# Reading an antibody interface with KhpA

A lone cysteine sits in the first helix of our target, the RNA-binding protein KhpA from unclassified Elusimicrobiota. Every structure and binding outcome here is computed, with no affinity measurement behind it.

Target, possibly a single domain: MKEAMCYLLNNLLEKREQAEIEYEEQGSISRFKIKVDPADRGKIIGKDGKIIRSLRNIFSIVGRKNNKKVFIEIV

Starting antibody Fv: VH: EVQLVESGGGLVQPGGSLRLSCAASGYTFSVSAMHWVRQAPGKGLEWVARVNPFFGRTSYNQKFKGRFTLSVDNSKNTAYLQMNSLRAEDTAVYYCARNWLAWWGQGTLVTVSS VL: DIQMTQSPSSLSASVGDRVTITCRSSQSISSDYGNSYLHWYQQKPGKAPKLLIYTVSNLASGVPSRFSGSGSGTDFTLTISSLQPEDFATYFCSQLYYPPVTFGQGTKVEIK

The predicted pose of the binder on its target:
Amino acid sequence: MKEAMCYLLNNLLEKREQAEIEYEEQGSISRFKIKVDPADRGKIIGKDGKIIRSLRNIFSIVGRKNNKKVFIEIV
Amino acid sequence: EVQLVESGGGLVQPGGSLRLSCAASGYTFSVSAMHWVRQAPGKGLEWVARVNPFFGRTSYNQKFKGRFTLSVDNSKNTAYLQMNSLRAEDTAVYYCARNWLAWWGQGTLVTVSS
Amino acid sequence: DIQMTQSPSSLSASVGDRVTITCRSSQSISSDYGNSYLHWYQQKPGKAPKLLIYTVSNLASGVPSRFSGSGSGTDFTLTISSLQPEDFATYFCSQLYYPPVTFGQGTKVEIK
């Protein structure tokens, strides 16, 4: 799950070295908090939020395979 | 509970070297970025460096011009700050911090004096 | 590098006073989406900084509601609505928007 997020962000972000991720698990909940360079925020959110919604859908599916509810927050 | 414990501080002569450690627990070390921040006695805070194990990258404050090297050992959940060519002005408490500087360790004192 | 300038450098106040500290960045740190990575910290002598406010206005866990933050662009404010004995400390702002991370010089709040 973390490796998949790394792969997606490395291919999506221009200023990858400026990105920070916090990952926490509390019981069945997995939470990603993602900070990116301001120039990359539009890339991760996408037009009308389409990219961030797609990320949330993908990780919701991956999370269910591991009995986790996954939340993604762009900080 | 998140815990960050710095160690390795002490007295060193000018020109000397010292390696600081930041041992971490209570979160996924291999994903989260780790920062080093220092504070000279009676002075403000100064950012030193960041490692992002998730992207395999480090960033440094250019003020230190290659004298400091940050590394990680994911098997020990530990970040290291190698400090070389130390000067009196490097005397400070060195903190490690994570989660966008929300969680700080207790700090370790480095004194550079003859 | 983004310079962070705090005002005042020190102040004296009594318990119950309203205290306002300002922080100014040398350039805008607000995104098009309204987010600014500006944090406020409290530091007592011999202790590590403690997060008070993250992302301009969000209280960190366990921080009393007498603390509040506001601002945008280049101008940011920390307010303590009614100063308590445990609030005498030094306060720092920090920006994490553009590297390197930079801090304000600090504001020492002292008992009058």

Antibody residues are marked heavy or light and numbered sequentially along each chain; all others are the target's. Each mutant is compared with the parent sequence, the best design so far.

## The heavy loops, helix and strand

The starting antibody has no reliably modelled position on KhpA. What happens with heavy Arg50→Ser and Phe55→Leu plus light Ser31→Thr and Tyr97→Leu?

Prediction: Computed binding goes down, and the parent stays. This mutant cannot be placed reliably either, so contacts offer no explanation.

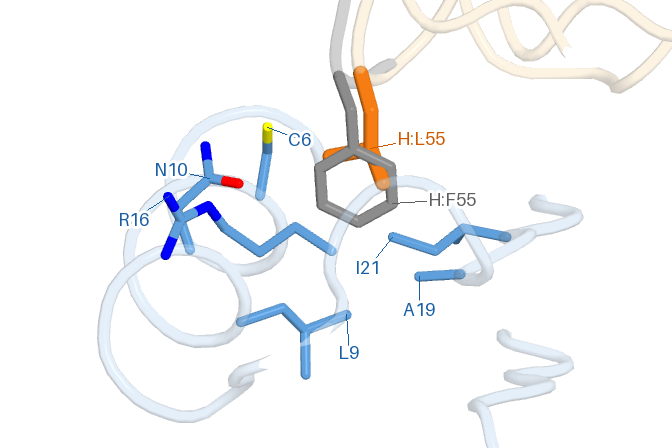
Heavy Phe55→Leu near Cys6 and Asn10, with the old side chain gray, the new orange and target residues blue. Only one of the repeated predictions is pictured each time, with dashes for its possible hydrogen bonds; the description keeps to bonds found in a majority of the models.

What about heavy Arg57→Tyr alone, in CDR-H2?

Prediction: Computed binding goes up, giving a new parent with a defined interface. The tyrosine hydrogen-bonds to helical Asn10 and lies against Arg16 and Glu17. A neutral ring probably suits Arg16 better than another positive charge.

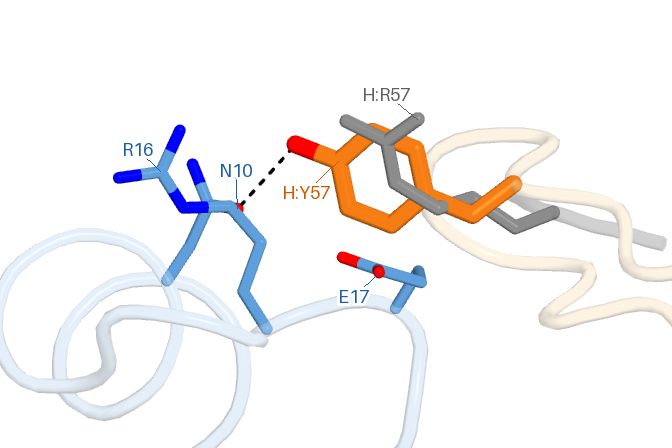
Heavy Arg57→Tyr with Asn10, Arg16 and Glu17.

In CDR-H3, heavy Asn99 hydrogen-bonds to the strand backbone at Ile21. What does heavy Asn99→Ser do?

Prediction: Computed binding holds about level, so the parent stays. Serine keeps that bond and adds one to Glu22, without evident benefit here.

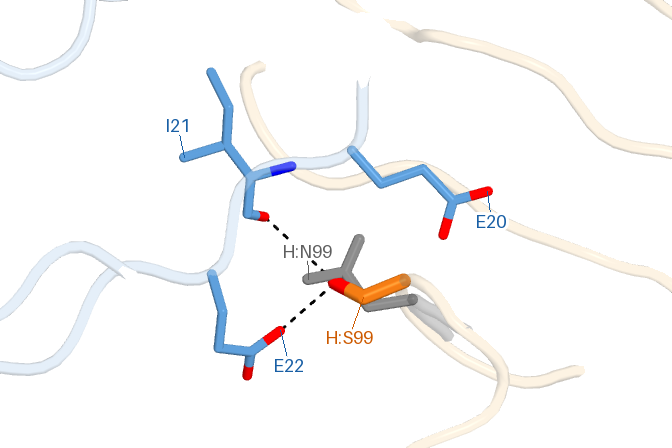
Heavy Asn99→Ser beside Glu20, Ile21 and Glu22.

Heavy Phe54 rests on Glu3, Cys6 and Tyr7 of the first helix. How does heavy Phe54→Ser fare?

Prediction: Computed binding falls sharply, and the mutant is dropped. The complex becomes uncertain, probably because a small polar residue cannot cover the helix as the ring does.

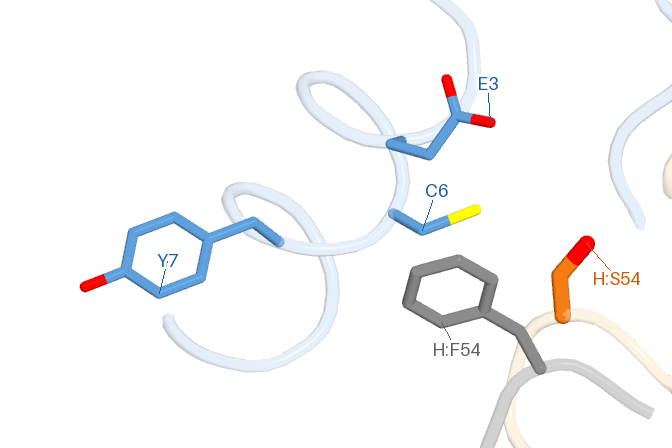
Heavy Phe54→Ser facing Glu3, Cys6 and Tyr7.

## The light loops around Pro38 and Arg41

In CDR-L1, light Ser31 grazes Arg41 and light Asn35 hydrogen-bonds to it. What follows from light Ser31→Asp with Asn35→Leu?

Prediction: Little changes in computed binding, and the parent stands. Aspartate forms a salt bridge with Arg41, while leucine touches it without a hydrogen bond. Gain and loss may cancel.

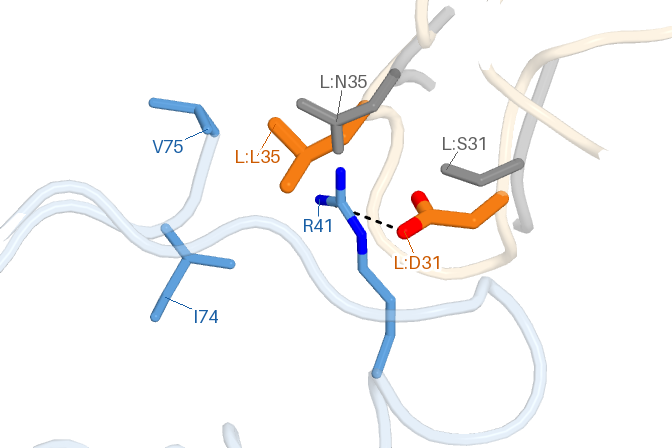
Light Ser31→Asp and Asn35→Leu near Arg41 and Val75.

In CDR-L3, light Tyr97 touches Pro38, light Pro99 brushes Gln18 and light Tyr98 has no steady partner. Suppose we combine light Tyr97→Ile, Tyr98→Val and Pro99→Thr with light Asn35→Glu, beside Arg41?

Prediction: The set is predicted to impair binding and is discarded. Glutamate pairs with Arg41, but heavy Arg50 now sits near the like-charged Lys35. That repulsion or the altered loop could be responsible.

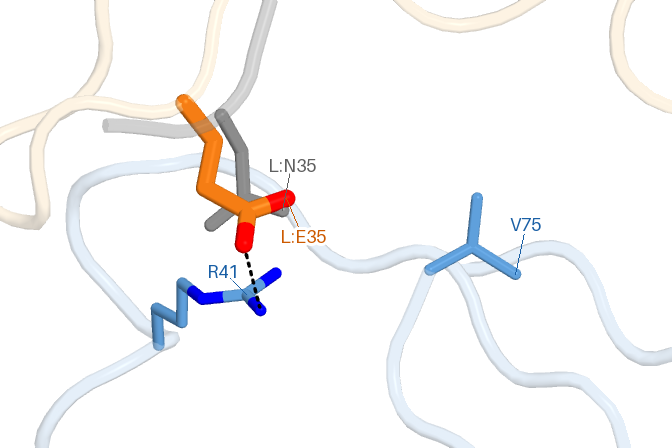
Light Asn35→Glu near Arg41 and Val75.

Light Leu96 bonds to Lys35 through its own backbone. What comes of light Leu96→Gln with Tyr98→Ser, at the partnerless position?

Prediction: Computed binding rises, and both mutations are kept. The backbone bond persists, the serine finds no partner, and light Thr55 now meets Val75. These contacts do little to explain the gain.

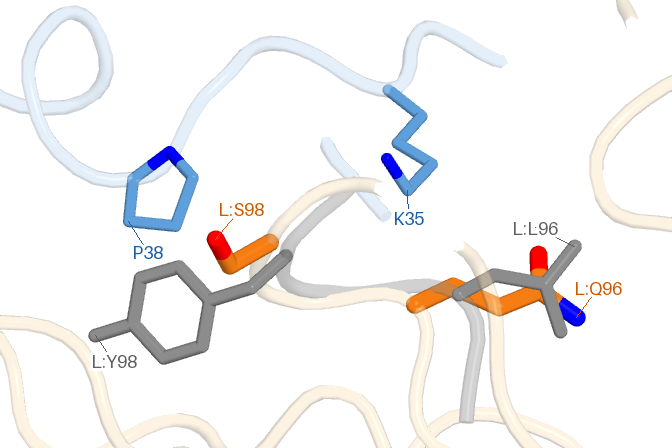
Light Leu96→Gln and Tyr98→Ser near Lys35 and Pro38.

## Gln18, Glu22 and their surroundings

Heavy Asn99 still bonds to Ile21 and light Asn35 to Arg41, while light Ser31 touches Pro38 and light Pro99 skims Gln18. What if heavy Asn99→Ser joins light Ser31→Asp, Asn35→Leu and Pro99→Asp?

Prediction: Together they are predicted to improve binding, and all enter the parent. Heavy Ser99 and Ser32 hydrogen-bond to Glu22, light Asp31 pairs with Arg41, and light Asp99 bonds to Gln18, though heavy Arg50 loses its salt bridge to Glu20. The first three mutations made little difference earlier, which points toward light Asp99, but the background has changed too.

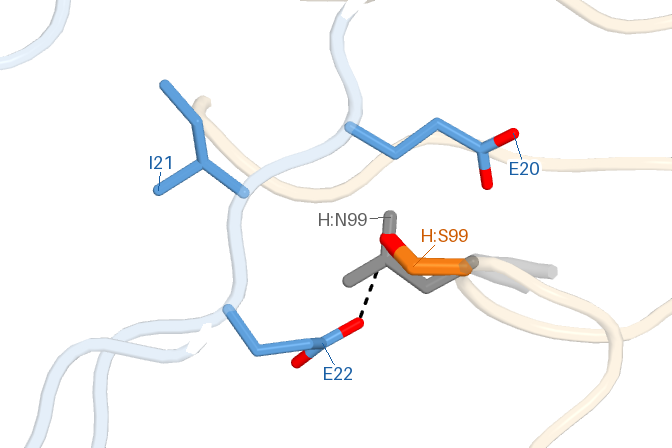
Heavy Asn99→Ser alongside Glu20, Ile21 and Glu22.

Heavy Asn52 hardly reaches Ala19, and heavy Phe54 covers Glu3, Cys6 and Tyr7. Where do heavy Asn52→Leu and Phe54→Tyr take us?

Prediction: Down goes computed binding, and neither is kept. Leucine meets Glu17 and Ala19 and tyrosine retains the helix contacts, but heavy Ser99 loses its backbone bond to Glu22. Added bulk may shift the fit.

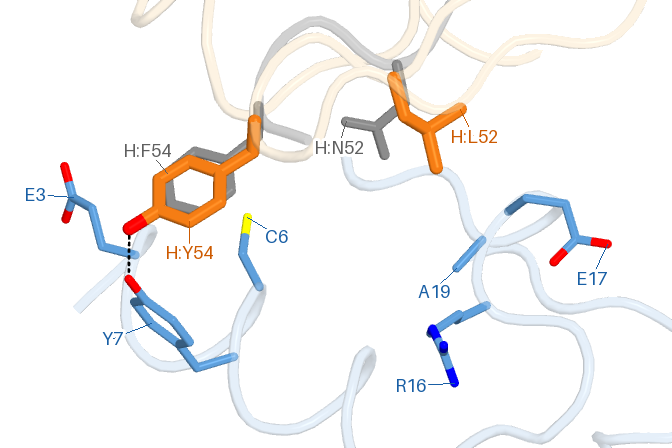
Heavy Asn52→Leu and Phe54→Tyr near Cys6, Tyr7, Glu17 and Ala19.

Heavy Arg98 forms a salt bridge with Glu22. What is the effect of heavy Arg98→Ile?

Prediction: This is predicted to impair binding, leaving the parent unchanged. Isoleucine makes no lasting contact, and heavy Ser32 and Ser99 also lose their bonds to Glu22. The arginine apparently holds the glutamate within their reach.

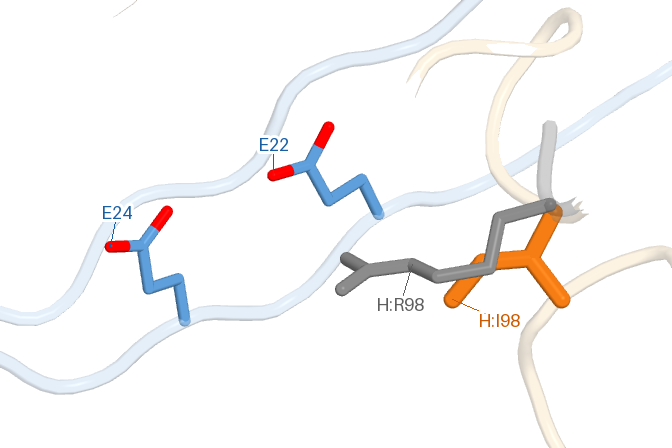
Heavy Arg98→Ile near Glu22 and Glu24.

Heavy Ala102 has no regular partner, and light Leu35 leans on Arg41. How about heavy Ala102→Asp with light Leu35→Gln?

Prediction: Computed binding goes up, and both carry forward. Glutamine hydrogen-bonds to Arg41 and the Val75 backbone, as leucine's side chain cannot. This may outweigh the aspartate's closeness to negative Glu22 and a lost bond from light Tyr37 to the Val36 backbone.

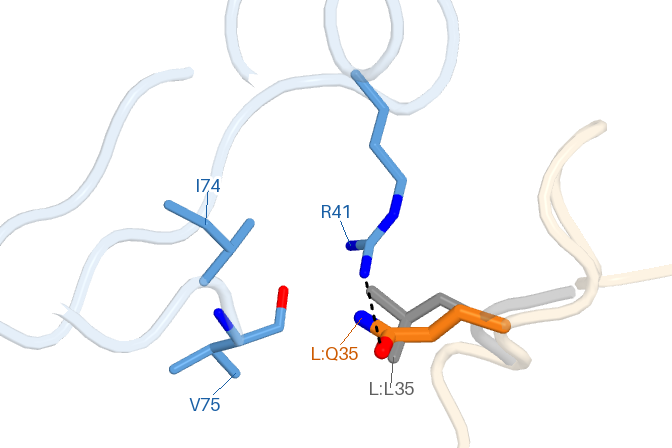
Light Leu35→Gln with Arg41, Ile74 and Val75.

## The two helical patches

Heavy Val31 contacts Lys2 and Cys6; light Tyr33 lies on Arg41, Gly42 and Ile45. What happens with heavy Val31→Ser and light Tyr33→Phe?

Prediction: Computed binding drops steeply, and we keep the parent. No dependable complex emerges. Losing either valine's nonpolar surface or tyrosine's hydroxyl could matter.

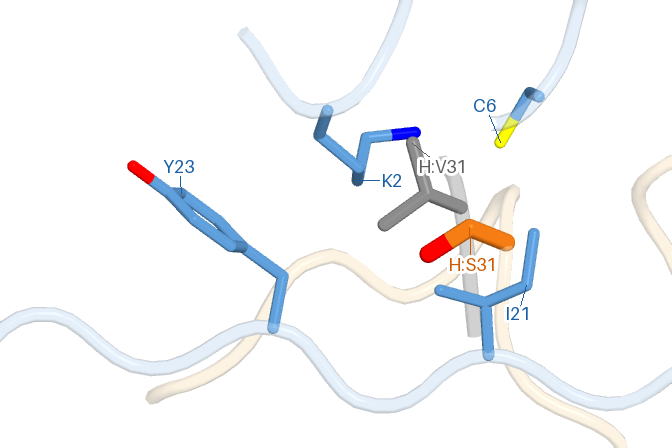
Heavy Val31→Ser near Lys2, Cys6, Ile21 and Tyr23.

Heavy Arg50 bonds to Gln18 and touches Glu20. What if heavy Arg50→Ser accompanies light Tyr33→Phe instead?

Prediction: This pair is predicted to impair binding greatly and is set aside, again without a reliable complex. The shared mutation casts suspicion on losing the hydroxyl, though it is never tested alone.

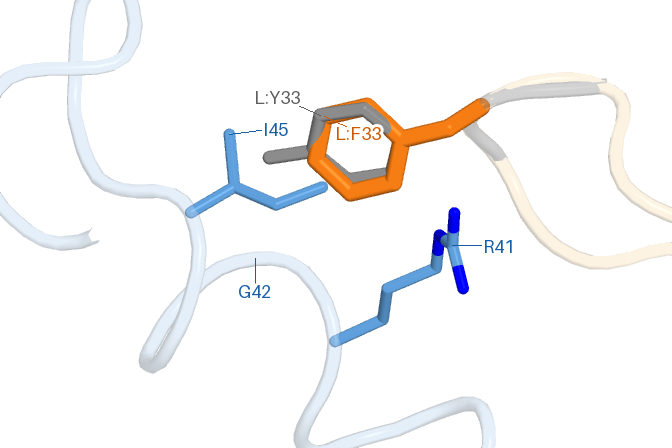
Light Tyr33→Phe by Arg41, Gly42 and Ile45.

Heavy Pro53, in CDR-H2, makes no steady contact with KhpA. What does heavy Pro53→Ala bring?

Prediction: Computed binding goes up, making this the parent. Alanine makes no steady contact either, but heavy Thr28 now touches Tyr23 and bonds to its backbone. Heavy Asp102 no longer crowds Glu22, while heavy Ser32 and Ser99 release the Ile21 backbone. Removing proline's constraint may let the loops settle differently.

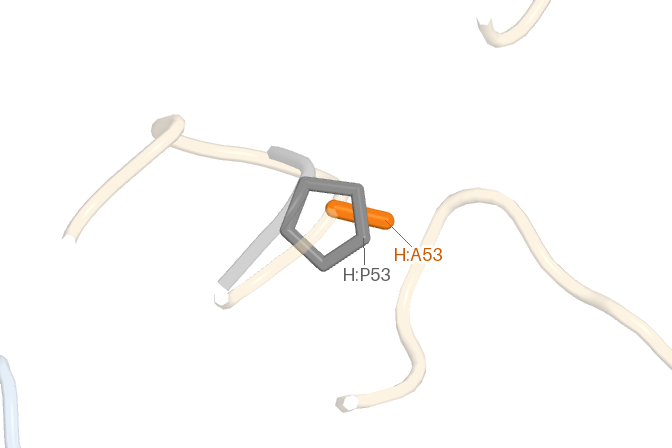
Heavy Pro53→Ala, with no target residue close enough to draw.

Heavy Val31 still meets Lys2 and Cys6, and light Asp31 pairs with Arg41. How do heavy Val31→Met and light Asp31→Gln compare?

Prediction: Computed binding barely moves, so the parent remains. Methionine extends to Ile21 and Tyr23, while glutamine gives up the salt bridge and bonds to the Pro38 backbone. Heavy Thr28 loses its bond to Tyr23, so the changes may offset one another.

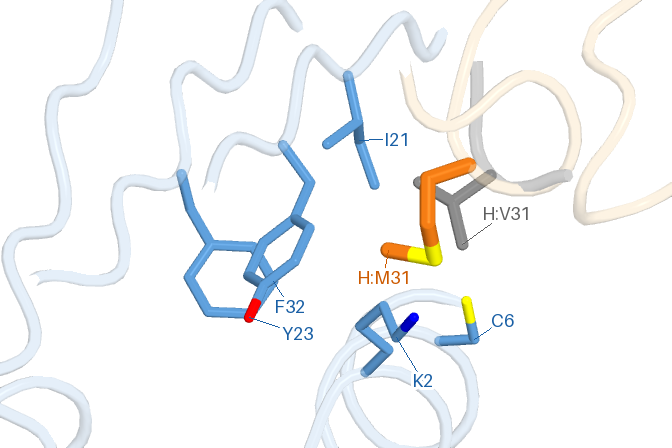
Heavy Val31→Met among Lys2, Cys6, Ile21 and Tyr23.

## CDR-H1 and the strand

Heavy Tyr27 grazes Glu22, heavy Thr28 meets Lys2 and Tyr23, heavy Arg98 pairs with Glu22, and light Asp99 bonds to Gln18. What of heavy Tyr27→Met, Thr28→Ser and Arg98→Thr with light Asp99→Thr?

Prediction: Computed binding plunges, and none is kept. The antibody's placement becomes uncertain. Losing the arginine is a plausible contributor, given the earlier isoleucine result.

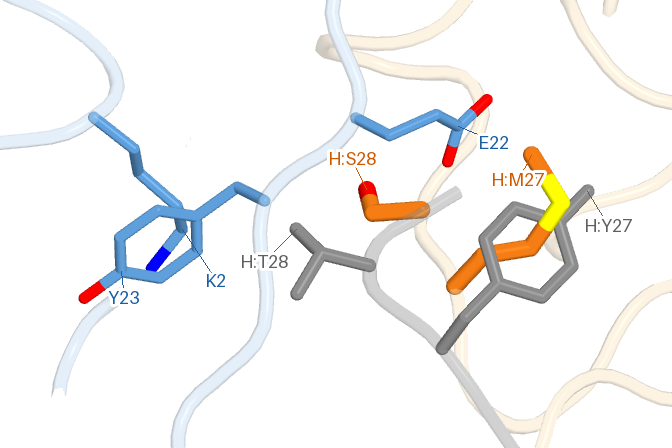
Heavy Tyr27→Met and Thr28→Ser, overlaid on the parent's modelled position, near Lys2, Glu22 and Tyr23.

Heavy Ser99 bonds to Glu22 through side chain and backbone. What if heavy Ser99→Asn is paired with heavy Thr28→Ser, beside Lys2 and Tyr23?

Prediction: A large fall in computed binding leaves the parent in place. The new serine keeps the Tyr23 backbone bond, but asparagine turns to Ile21, heavy Ser32 releases Glu22, and heavy Asp102 approaches that like charge. Asparagine and serine were comparable earlier, so the new background or the threonine's loss may matter.

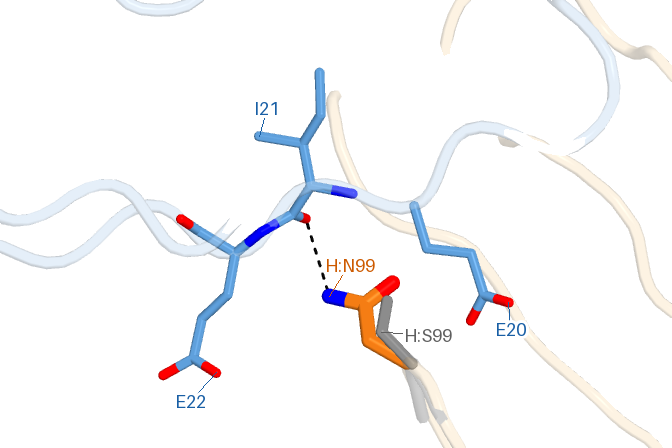
Heavy Ser99→Asn near Glu20, Ile21 and Glu22.

Light Tyr37 rests against Lys35 and Pro38, with light Asp99 at Gln18, heavy Tyr27 just reaching Glu22 and heavy Val31 at Lys2 and Cys6. What results from heavy Tyr27→Arg and Val31→Ile plus light Tyr37→Leu and Asp99→Tyr?

Prediction: These are predicted to impair binding severely and are not kept. Tyrosine bonds to Glu20, but arginine finds no partner, isoleucine shifts from Cys6 toward Ile21 and Tyr23, and leucine scarcely reaches the target. Heavy Phe54 also leaves Tyr7. Looser packing may be the cause, though no mutation is isolated.

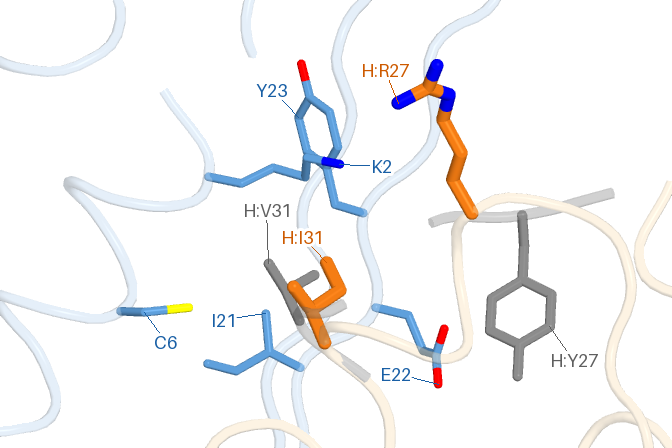
Heavy Tyr27→Arg and Val31→Ile near Cys6, Ile21, Glu22 and Tyr23.

## What KhpA asks of a binder

The best design is the parent established by heavy Pro53→Ala. Its modelled interface is confident and its predicted binding far better than the start's.

Final sequence: VH: EVQLVESGGGLVQPGGSLRLSCAASGYTFSVSAMHWVRQAPGKGLEWVARVNAFFGYTSYNQKFKGRFTLSVDNSKNTAYLQMNSLRAEDTAVYYCARSWLDWWGQGTLVTVSS VL: DIQMTQSPSSLSASVGDRVTITCRSSQSISDDYGQSYLHWYQQKPGKAPKLLIYTVSNLASGVPSRFSGSGSGTDFTLTISSLQPEDFATYFCSQQYSDPVTFGQGTKVEIK

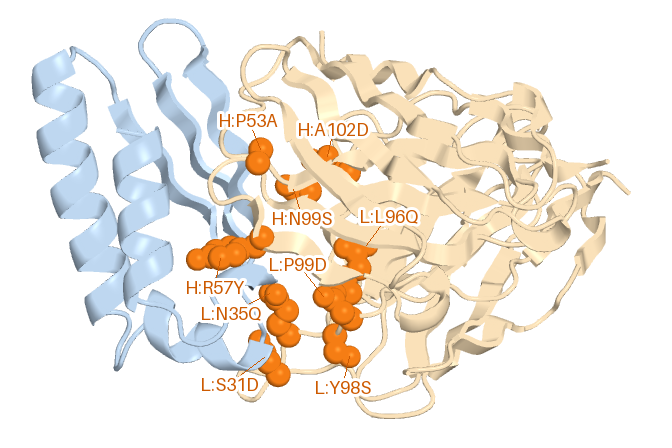
The final complex, with KhpA pale blue, the antibody pale orange and side chains differing from the start as orange spheres.

Along the helical face from Cys6 to Arg16, the predictions favor aromatic rings at heavy Phe54, Phe55 and Tyr57, with nonpolar heavy Val31 alongside. On the acidic strand they favor positive charge and hydrogen-bond donors: heavy Arg98, Ser32 and Ser99 surround Glu22, while heavy His35, Arg50 and Trp100 engage Glu20. Flexibility at heavy position 53 also seems helpful.

For the light chain, they favor polar partners, with Asp31 and Gln35 at the target's Arg41 and Asp99 at its Gln18. Light Tyr33, Tyr37 and Tyr97 cover the patch around the target's Pro38, although no light position is tested alone.

The predictions argue most clearly against shrinking heavy Phe54 to serine or removing the charge of heavy Arg98, and more tentatively against light Tyr33→Phe and heavy Thr28→Ser. An extra contact or salt bridge does not by itself assure better computed binding.